Q: The target is an antirestriction protein from Alphaproteobacteria: MTIDLATRRPAIIVPENRRERFLPAMFGFPMMIVAESAVYSFMSRLSPRDYGGGFWNFYEHDGKPLFLAPDTDRRFRIESAITEYRGEVSAEAAGIIATLFTFSHLSFKFESERLSDGYELLFRYCDGHPEASAIFAAID

The starting nanobody, numbered sequentially along its chain, is: QLQLVESGGGLVQAGGSMRLSCAASGTISRYFIGWHRQAPGKQRELVAKIFYDLTEYDDSVKGRFTISRDNTKNTVYLQMNSLKVEDTAVYYCAASKFPFTGFDYWGQGTQVTVSS

Predicted starting complex, target first:
Amino acid sequence: MTIDLATRRPAIIVPENRRERFLPAMFGFPMMIVAESAVYSFMSRLSPRDYGGGFWNFYEHDGKPLFLAPDTDRRFRIESAITEYRGEVSAEAAGIIATLFTFSHLSFKFESERLSDGYELLFRYCDGHPEASAIFAAID
Amino acid sequence: QLQLVESGGGLVQAGGSMRLSCAASGTISRYFIGWHRQAPGKQRELVAKIFYDLTEYDDSVKGRFTISRDNTKNTVYLQMNSLKVEDTAVYYCAASKFPFTGFDYWGQGTQVTVSS
């Protein structure tokens, strides 16, 4: 891995004037409709005690779509029935977990290179994330 | 290198039930796991697959076979009910990492024989 914390460039929030292009670029049409819904559904399933909806930011890295996450400073208790992980993470980490599950679960049925590539990009990004240990535990 | 070991095969009468186990040498949570079978003179065919909480079955076994897993034991199961003579085969467990590019790891197989 060539990325470390000292030189890591974090993902940035996609500005409002570019939000409409984010999901088509990330998931493609028509997959984006299913994928966006799946992200929110996974968030509800992962954090039923703390997640009740709200606005989500779209995140990009080096000009590529990377993940979605709730726009809040609140933390979320994760109770994954899929992997048995239990822990408390930031909104960003929770969104990353939900996005990773979305990529991997949809790939099971649809066999899409776009979904697989998105997963790989986000998975590699997580190596340098401050909450990497929790994120990897949640999806393992 | 991931190792897979099947067990639970044997002789059973038609209409009976049997459960196969596939024990893995390491964590399998991010793996696609599939049960395959090969009858004498036929090609190997995928019977069921599992990835996380997702499952998919060949039409010939839907409603009769159930794939499941226990992550704490690194084990995948195939519950086979209402067995038919046509289910007679060597059953193989196979695994692939996500993203799926084909099954890379194979067990040695376990014989299931269904007698009428």

A: All structures and outcomes here come from computational prediction rather than measurement.

Q: What does Y52F+F98V do to the nanobody?

A: It is predicted to bind far more weakly than the starting design, which remains our reference, the best design so far. Binder Y52 lies against target I82, F101 and H105 and hydrogen-bonds to the I139 backbone, while binder F98 meets target Y119. The variant has no reliable placement. Losing the hydroxyl at 52 or the ring at 98 could be responsible.

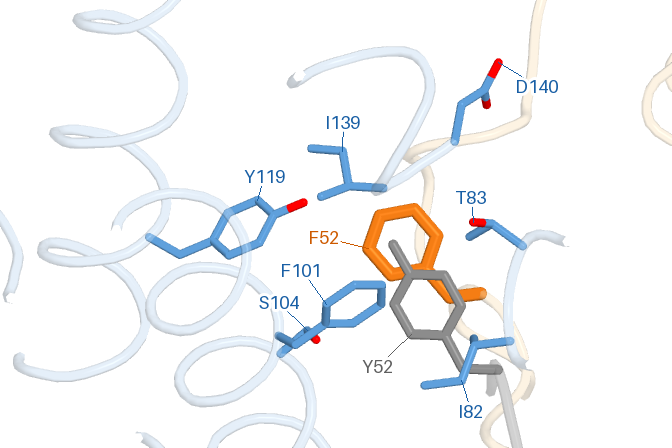
Y52F is shown near target I82, F101 and I139, with the old side chain gray, the new one orange and target residues blue. Each close-up shows one of several predicted models, with close polar atoms joined by dashes; the discussion ignores those that don't recur across predictions.

Q: What about R30H+F98D?

A: This pair is predicted to bind much more weakly, with no dependable binding position. Binder R30 normally touches target F123 and I139 and forms a salt bridge with D140. The shorter, mostly neutral histidine probably cannot replace it, and aspartate puts a charge where a ring meets target Y119. Either could hurt.

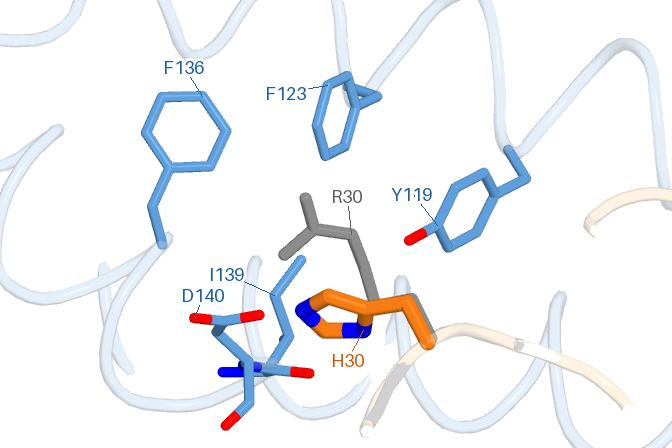
R30H is overlaid on the reference pose beside target F123, I139 and D140.

Q: How does F51L+P99Y fare?

A: It is predicted to bind more tightly and becomes the reference. Leucine keeps phenylalanine's contacts with target S104 and F108. Binder position 99 swaps a glancing touch on target S116 for one on S107, and binder S29 loses its hydrogen bond to the target D140 backbone. These contacts do not explain the gain.

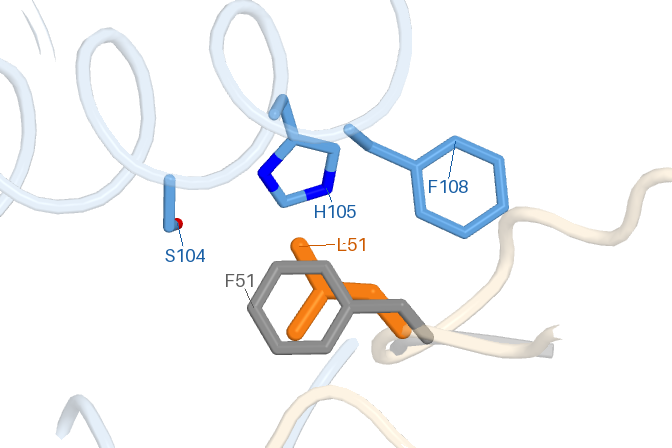
F51L appears beside target S104, H105 and F108.

Q: And E56Y?

A: Predicted binding is about the same, so the reference keeps E56. Glutamate and tyrosine both rest against target F108, and the added ring finds no new partner.

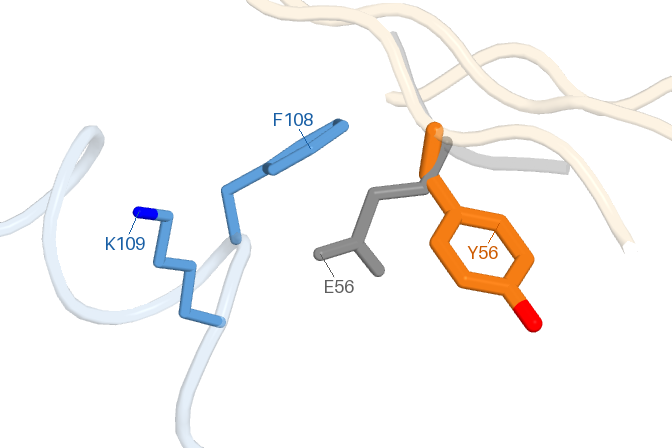
E56Y is shown with target F108 and K109.

Q: What happens with Y52R+F98R?

A: The variant is predicted to bind far more weakly and cannot be placed reliably. It gives up two binder rings, one among target I82, T83, F101 and H105, the other against target Y119. Flexible, charged arginines may suit these largely nonpolar surfaces poorly.

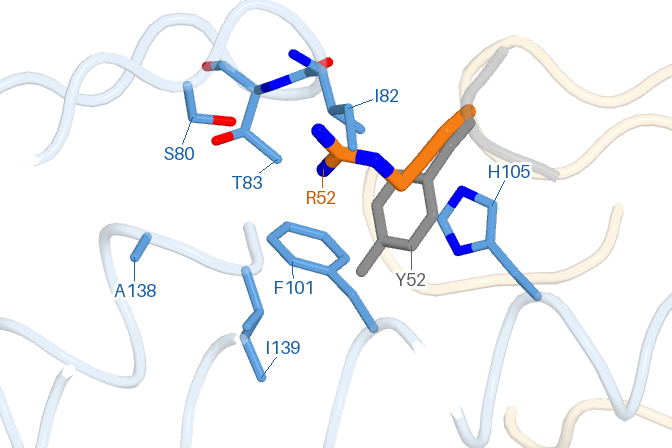
Y52R is laid onto the reference pose among target I82, F101, H105 and I139.

Q: What about I33V+Y52R?

A: This too is predicted to bind much more weakly. Binder R52 keeps contact with target I82 and the hydrogen bond to the I139 backbone, adding hydrogen bonds to S104 and Y119, but loses T83, F101 and H105. Binder K49 trades its hydrogen bond to the target F108 backbone for a salt bridge with E111, and binder D53 loses its bond to target H105. New polar contacts apparently cannot replace the ring's fit, although binder position 33, which has no steady target contact, could matter indirectly.

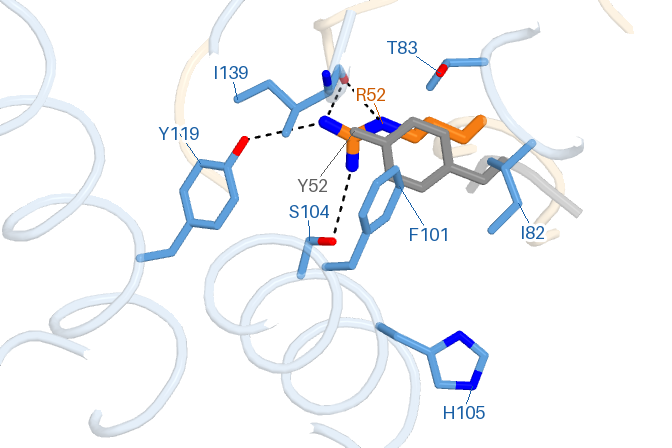
Y52R is drawn with target I82, S104, Y119 and I139.

Q: What does E56Q do?

A: With glutamine, the nanobody is predicted to bind more tightly, making this the reference. Binder Q56 only grazes target F108, K109 and E111, while binder K49 gains a salt bridge with E111. Binder Y52 loses target T83, and binder D53 loses its links to target R45 and H105. Removing a negative charge may help the new salt bridge, but tyrosine removes it too without benefit, so glutamine's size or polarity probably also matters.

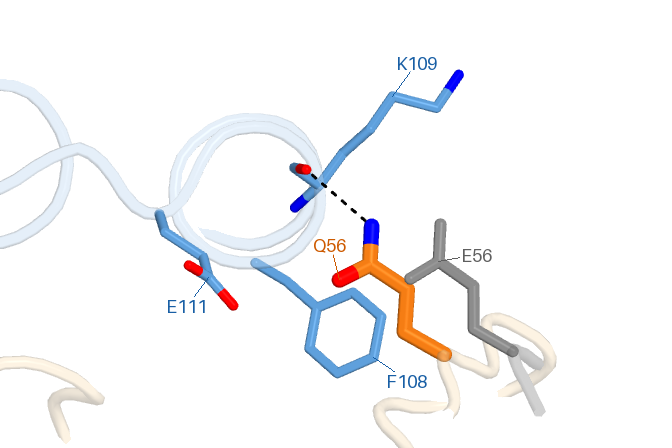
E56Q appears near target F108, K109 and E111.

Q: And Y52R by itself?

A: Alone, it is predicted to bind far more weakly, with no trustworthy pose. This isolates the cost of arginine at binder position 52. The likely reason is that tyrosine's ring fits against target I82, F101 and H105 while positioning its hydroxyl for the I139 backbone.

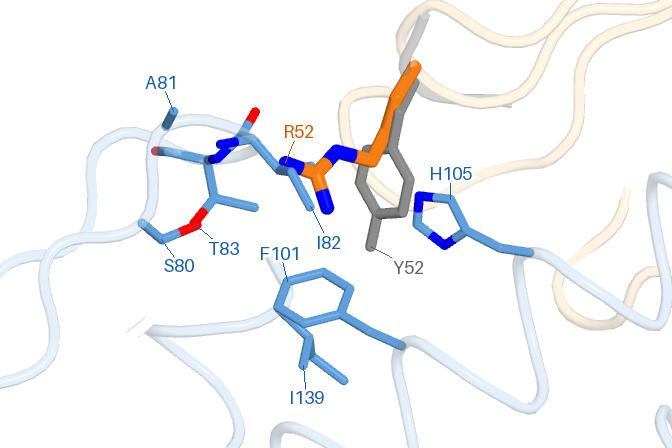
Y52R is superimposed on the reference pose near target I82, F101, H105 and I139.

Q: How does L51I+K97A compare?

A: It is predicted to bind much more weakly, and its placement is uncertain. In the reference, binder L51 sits against target S104 and F108, while binder K97 only brushes target Y119. Isoleucine branches closer to the backbone and may fit badly, but an effect of losing the lysine cannot be excluded.

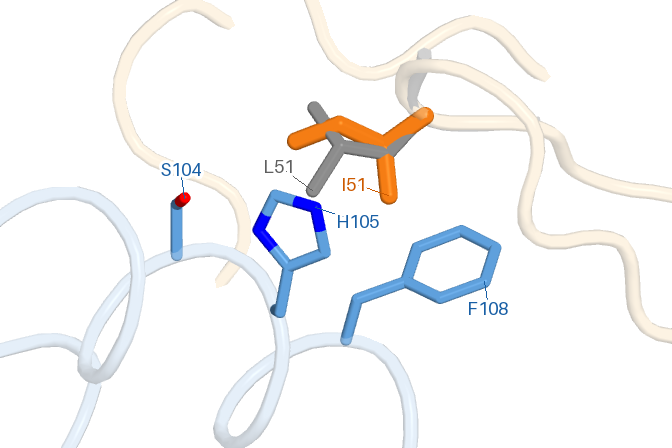
L51I is overlaid on the reference pose beside target S104, H105 and F108.

Q: What does F98R do alone?

A: The variant is predicted to bind more weakly. In the current reference, binder F98 lies along a target helix, touching Y119, E120, F123 and R124. Arginine retains only E120, suggesting that an opposite charge nearby does not make up for lost nonpolar contact.

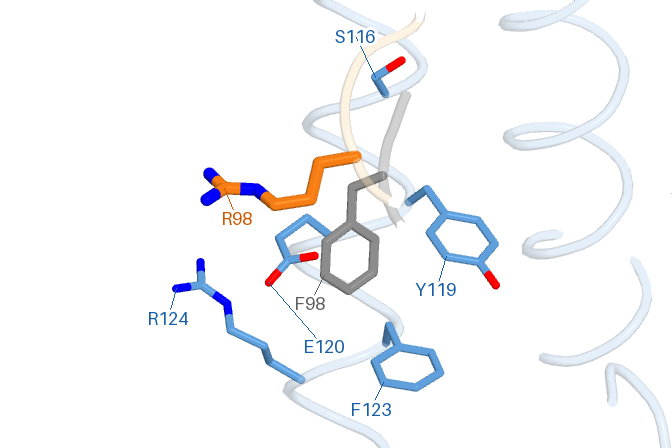
F98R is shown with target Y119, E120, F123 and R124.

Q: What about K49D?

A: Reversing this charge gives a nanobody predicted to bind far more weakly, without a settled pose. Binder K49 leans on target F108, hydrogen-bonds to its backbone and forms the salt bridge with E111. Aspartate is probably too short for those contacts and may repel E111.

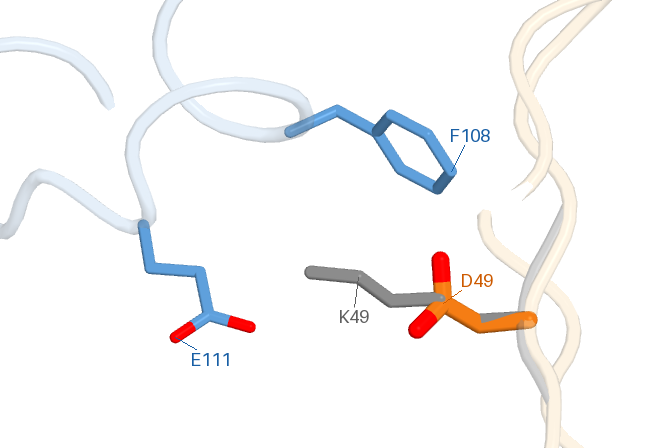
K49D is laid onto the reference pose next to target F108 and E111.

Q: And F32Y+F98R?

A: The combination is predicted to bind much more weakly. Binder R98 forms a salt bridge with target D117 but abandons Y119, E120, F123 and R124. Binder Y32 still meets target F108, and binder Y52 and Q56 gain contact with target T83 and F108, respectively. The drop exceeds that for F98R alone, hinting that the added hydroxyl is unfavorable, though the contacts do not show why.

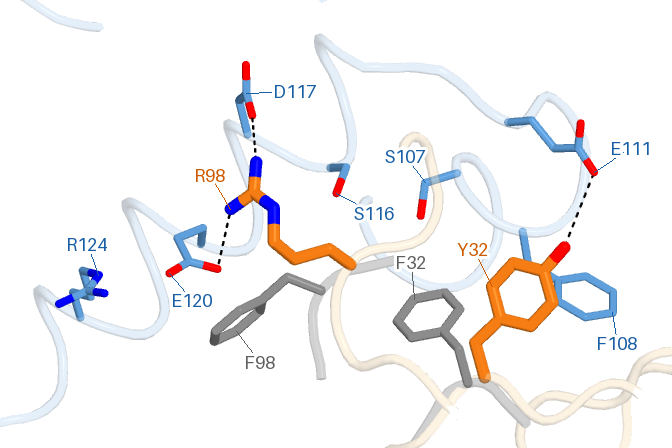
F32Y+F98R is drawn with target F108, D117, E120 and R124.

Q: What happens on restoring phenylalanine with L51F?

A: It is predicted to bind far more weakly. Since binder Y99 stays in place, this shows that leucine itself matters in the current reference. Both side chains touch target S104 and F108, so the difference may lie in shape, with the larger, rigid ring fitting less comfortably.

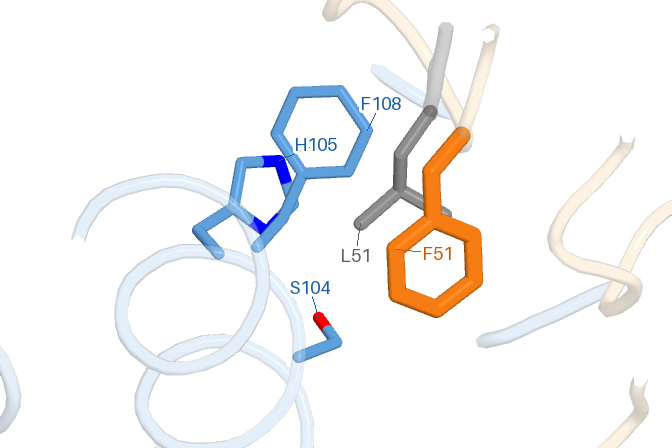
L51F appears alongside target S104, H105 and F108.

Q: How about S29A+F98P?

A: Predicted binding is essentially unchanged, and the reference stays. Binder P98 keeps only target Y119, but binder A29 sits closer against target D140. Binder F32, Y52 and Q56 also gain contact with target S107, T83 and F108, respectively. These gains may offset the missing ring, or nonpolar contact with Y119 may be what position 98 chiefly needs.

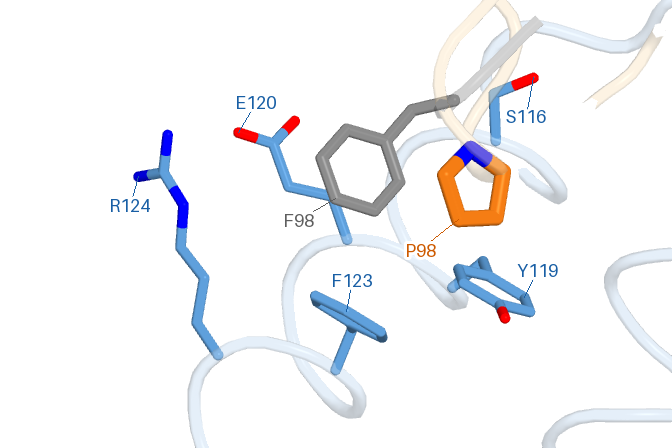
F98P is shown near target Y119, E120, F123 and R124.

Q: What does L54I+T55L do?

A: This variant is predicted to bind much more weakly, and no reliable complex emerges. Binder L54 normally nestles against target H105 and F108, whereas binder T55 just skims F108. Altered branching at 54 could spoil the fit, or leucine at 55 could disturb the loop.

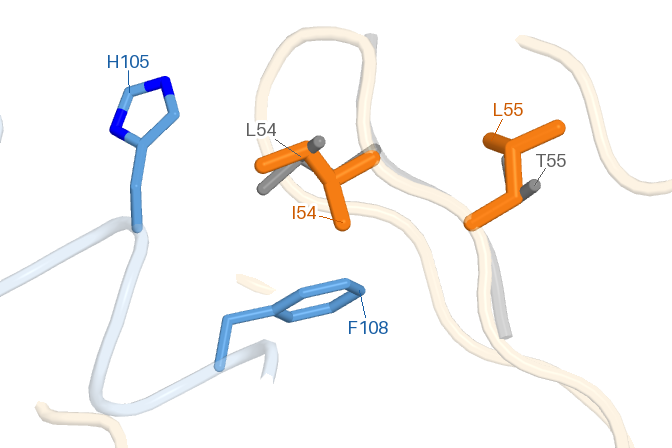
L54I+T55L is superimposed on the reference pose beside target H105 and F108.

Q: And K49Y+Q56K?

A: The nanobody is predicted to bind far more weakly, again without a dependable placement. Tyrosine cannot reproduce binder K49's salt bridge with target E111, and lysine at 56 brings positive charge near target K109. The result agrees with K49D in suggesting a need for lysine at 49, although both changes may contribute.

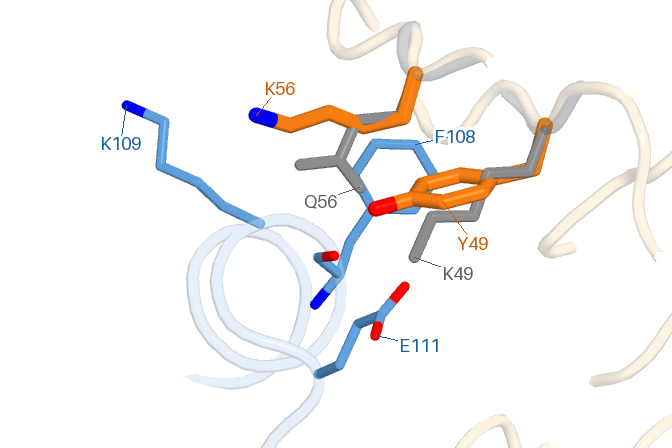
K49Y+Q56K is overlaid on the reference pose near target F108, K109 and E111.

Q: What about S29K+F100I?

A: It is predicted to bind far more tightly and becomes the reference. Where binder S29 only grazes target D140, lysine rests against it and hydrogen-bonds to the target T83 backbone. Binder position 100 leaves target S116, giving up a backbone hydrogen bond, and settles against F108 and E111. Binder Y99 now touches target S116 and hydrogen-bonds to D117, while binder F32 reaches target Y119. Lysine's reach and a reseated CDR3 loop may both help, but neither change can be credited alone.

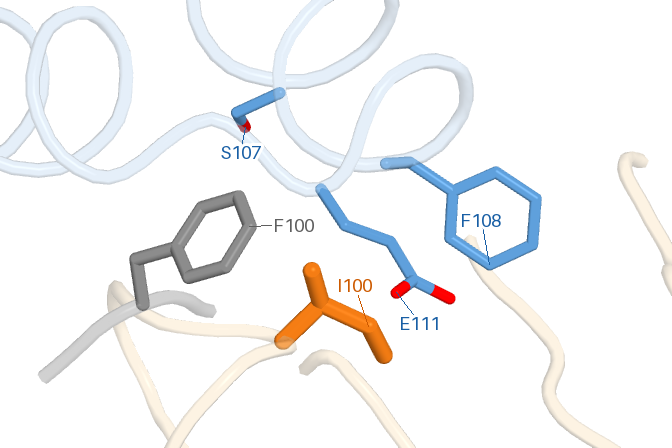
F100I is shown near target S107, F108 and E111, with the old binder laid onto the new pose.

Q: Which design is best overall?

A: The one carrying S29K+F51L+E56Q+P99Y+F100I, which is predicted to bind far more tightly than the start and has a confidently modelled interface. Its sequence is: QLQLVESGGGLVQAGGSMRLSCAASGTIKRYFIGWHRQAPGKQRELVAKILYDLTQYDDSVKGRFTISRDNTKNTVYLQMNSLKVEDTAVYYCAASKFYITGFDYWGQGTQVTVSS

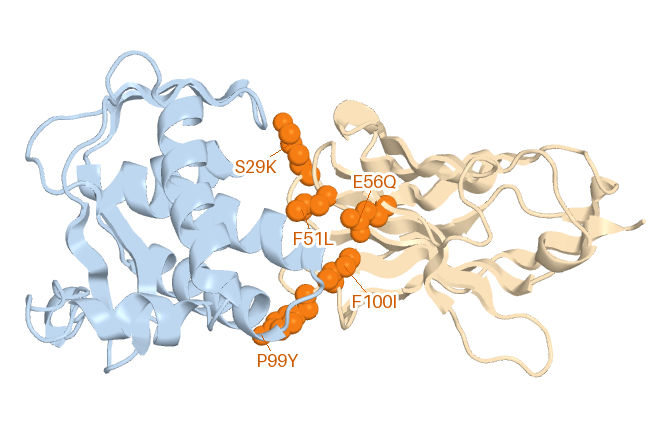
The final complex shows the target in pale blue and the binder in pale orange, with side chains that differ from the start as orange spheres.

Q: What does this target want from a binder?

A: The predictions favor close, mostly nonpolar contact around target F108, supplied by binder F32, L51, L54 and I100. Leucine is preferred to phenylalanine at 51. Beside that cluster, they favor lysine at 49, pairing with target E111 and the F108 backbone, and glutamine over glutamate at 56.

They also favor tyrosine at binder position 52, spanning target I82, F101, H105 and the I139 backbone, and a nonpolar residue at 98 against target Y119. Phenylalanine serves there, and proline is tolerated alongside S29A. Binder K29, Y99 and T101 add hydrogen bonds to the target T83 backbone and its acidic E113, D117 and E120, although the separate contributions of K29, Y99 and I100 remain unresolved.

The predictions argue against arginine at binder positions 52 and 98, aspartate at 49 and phenylalanine at 51. Isoleucine at 51 or 54 and tyrosine at 32 also deserve caution, though they appear only in paired changes. On this surface, an added hydrogen bond or salt bridge seems a poor trade for a well-fitted nonpolar contact.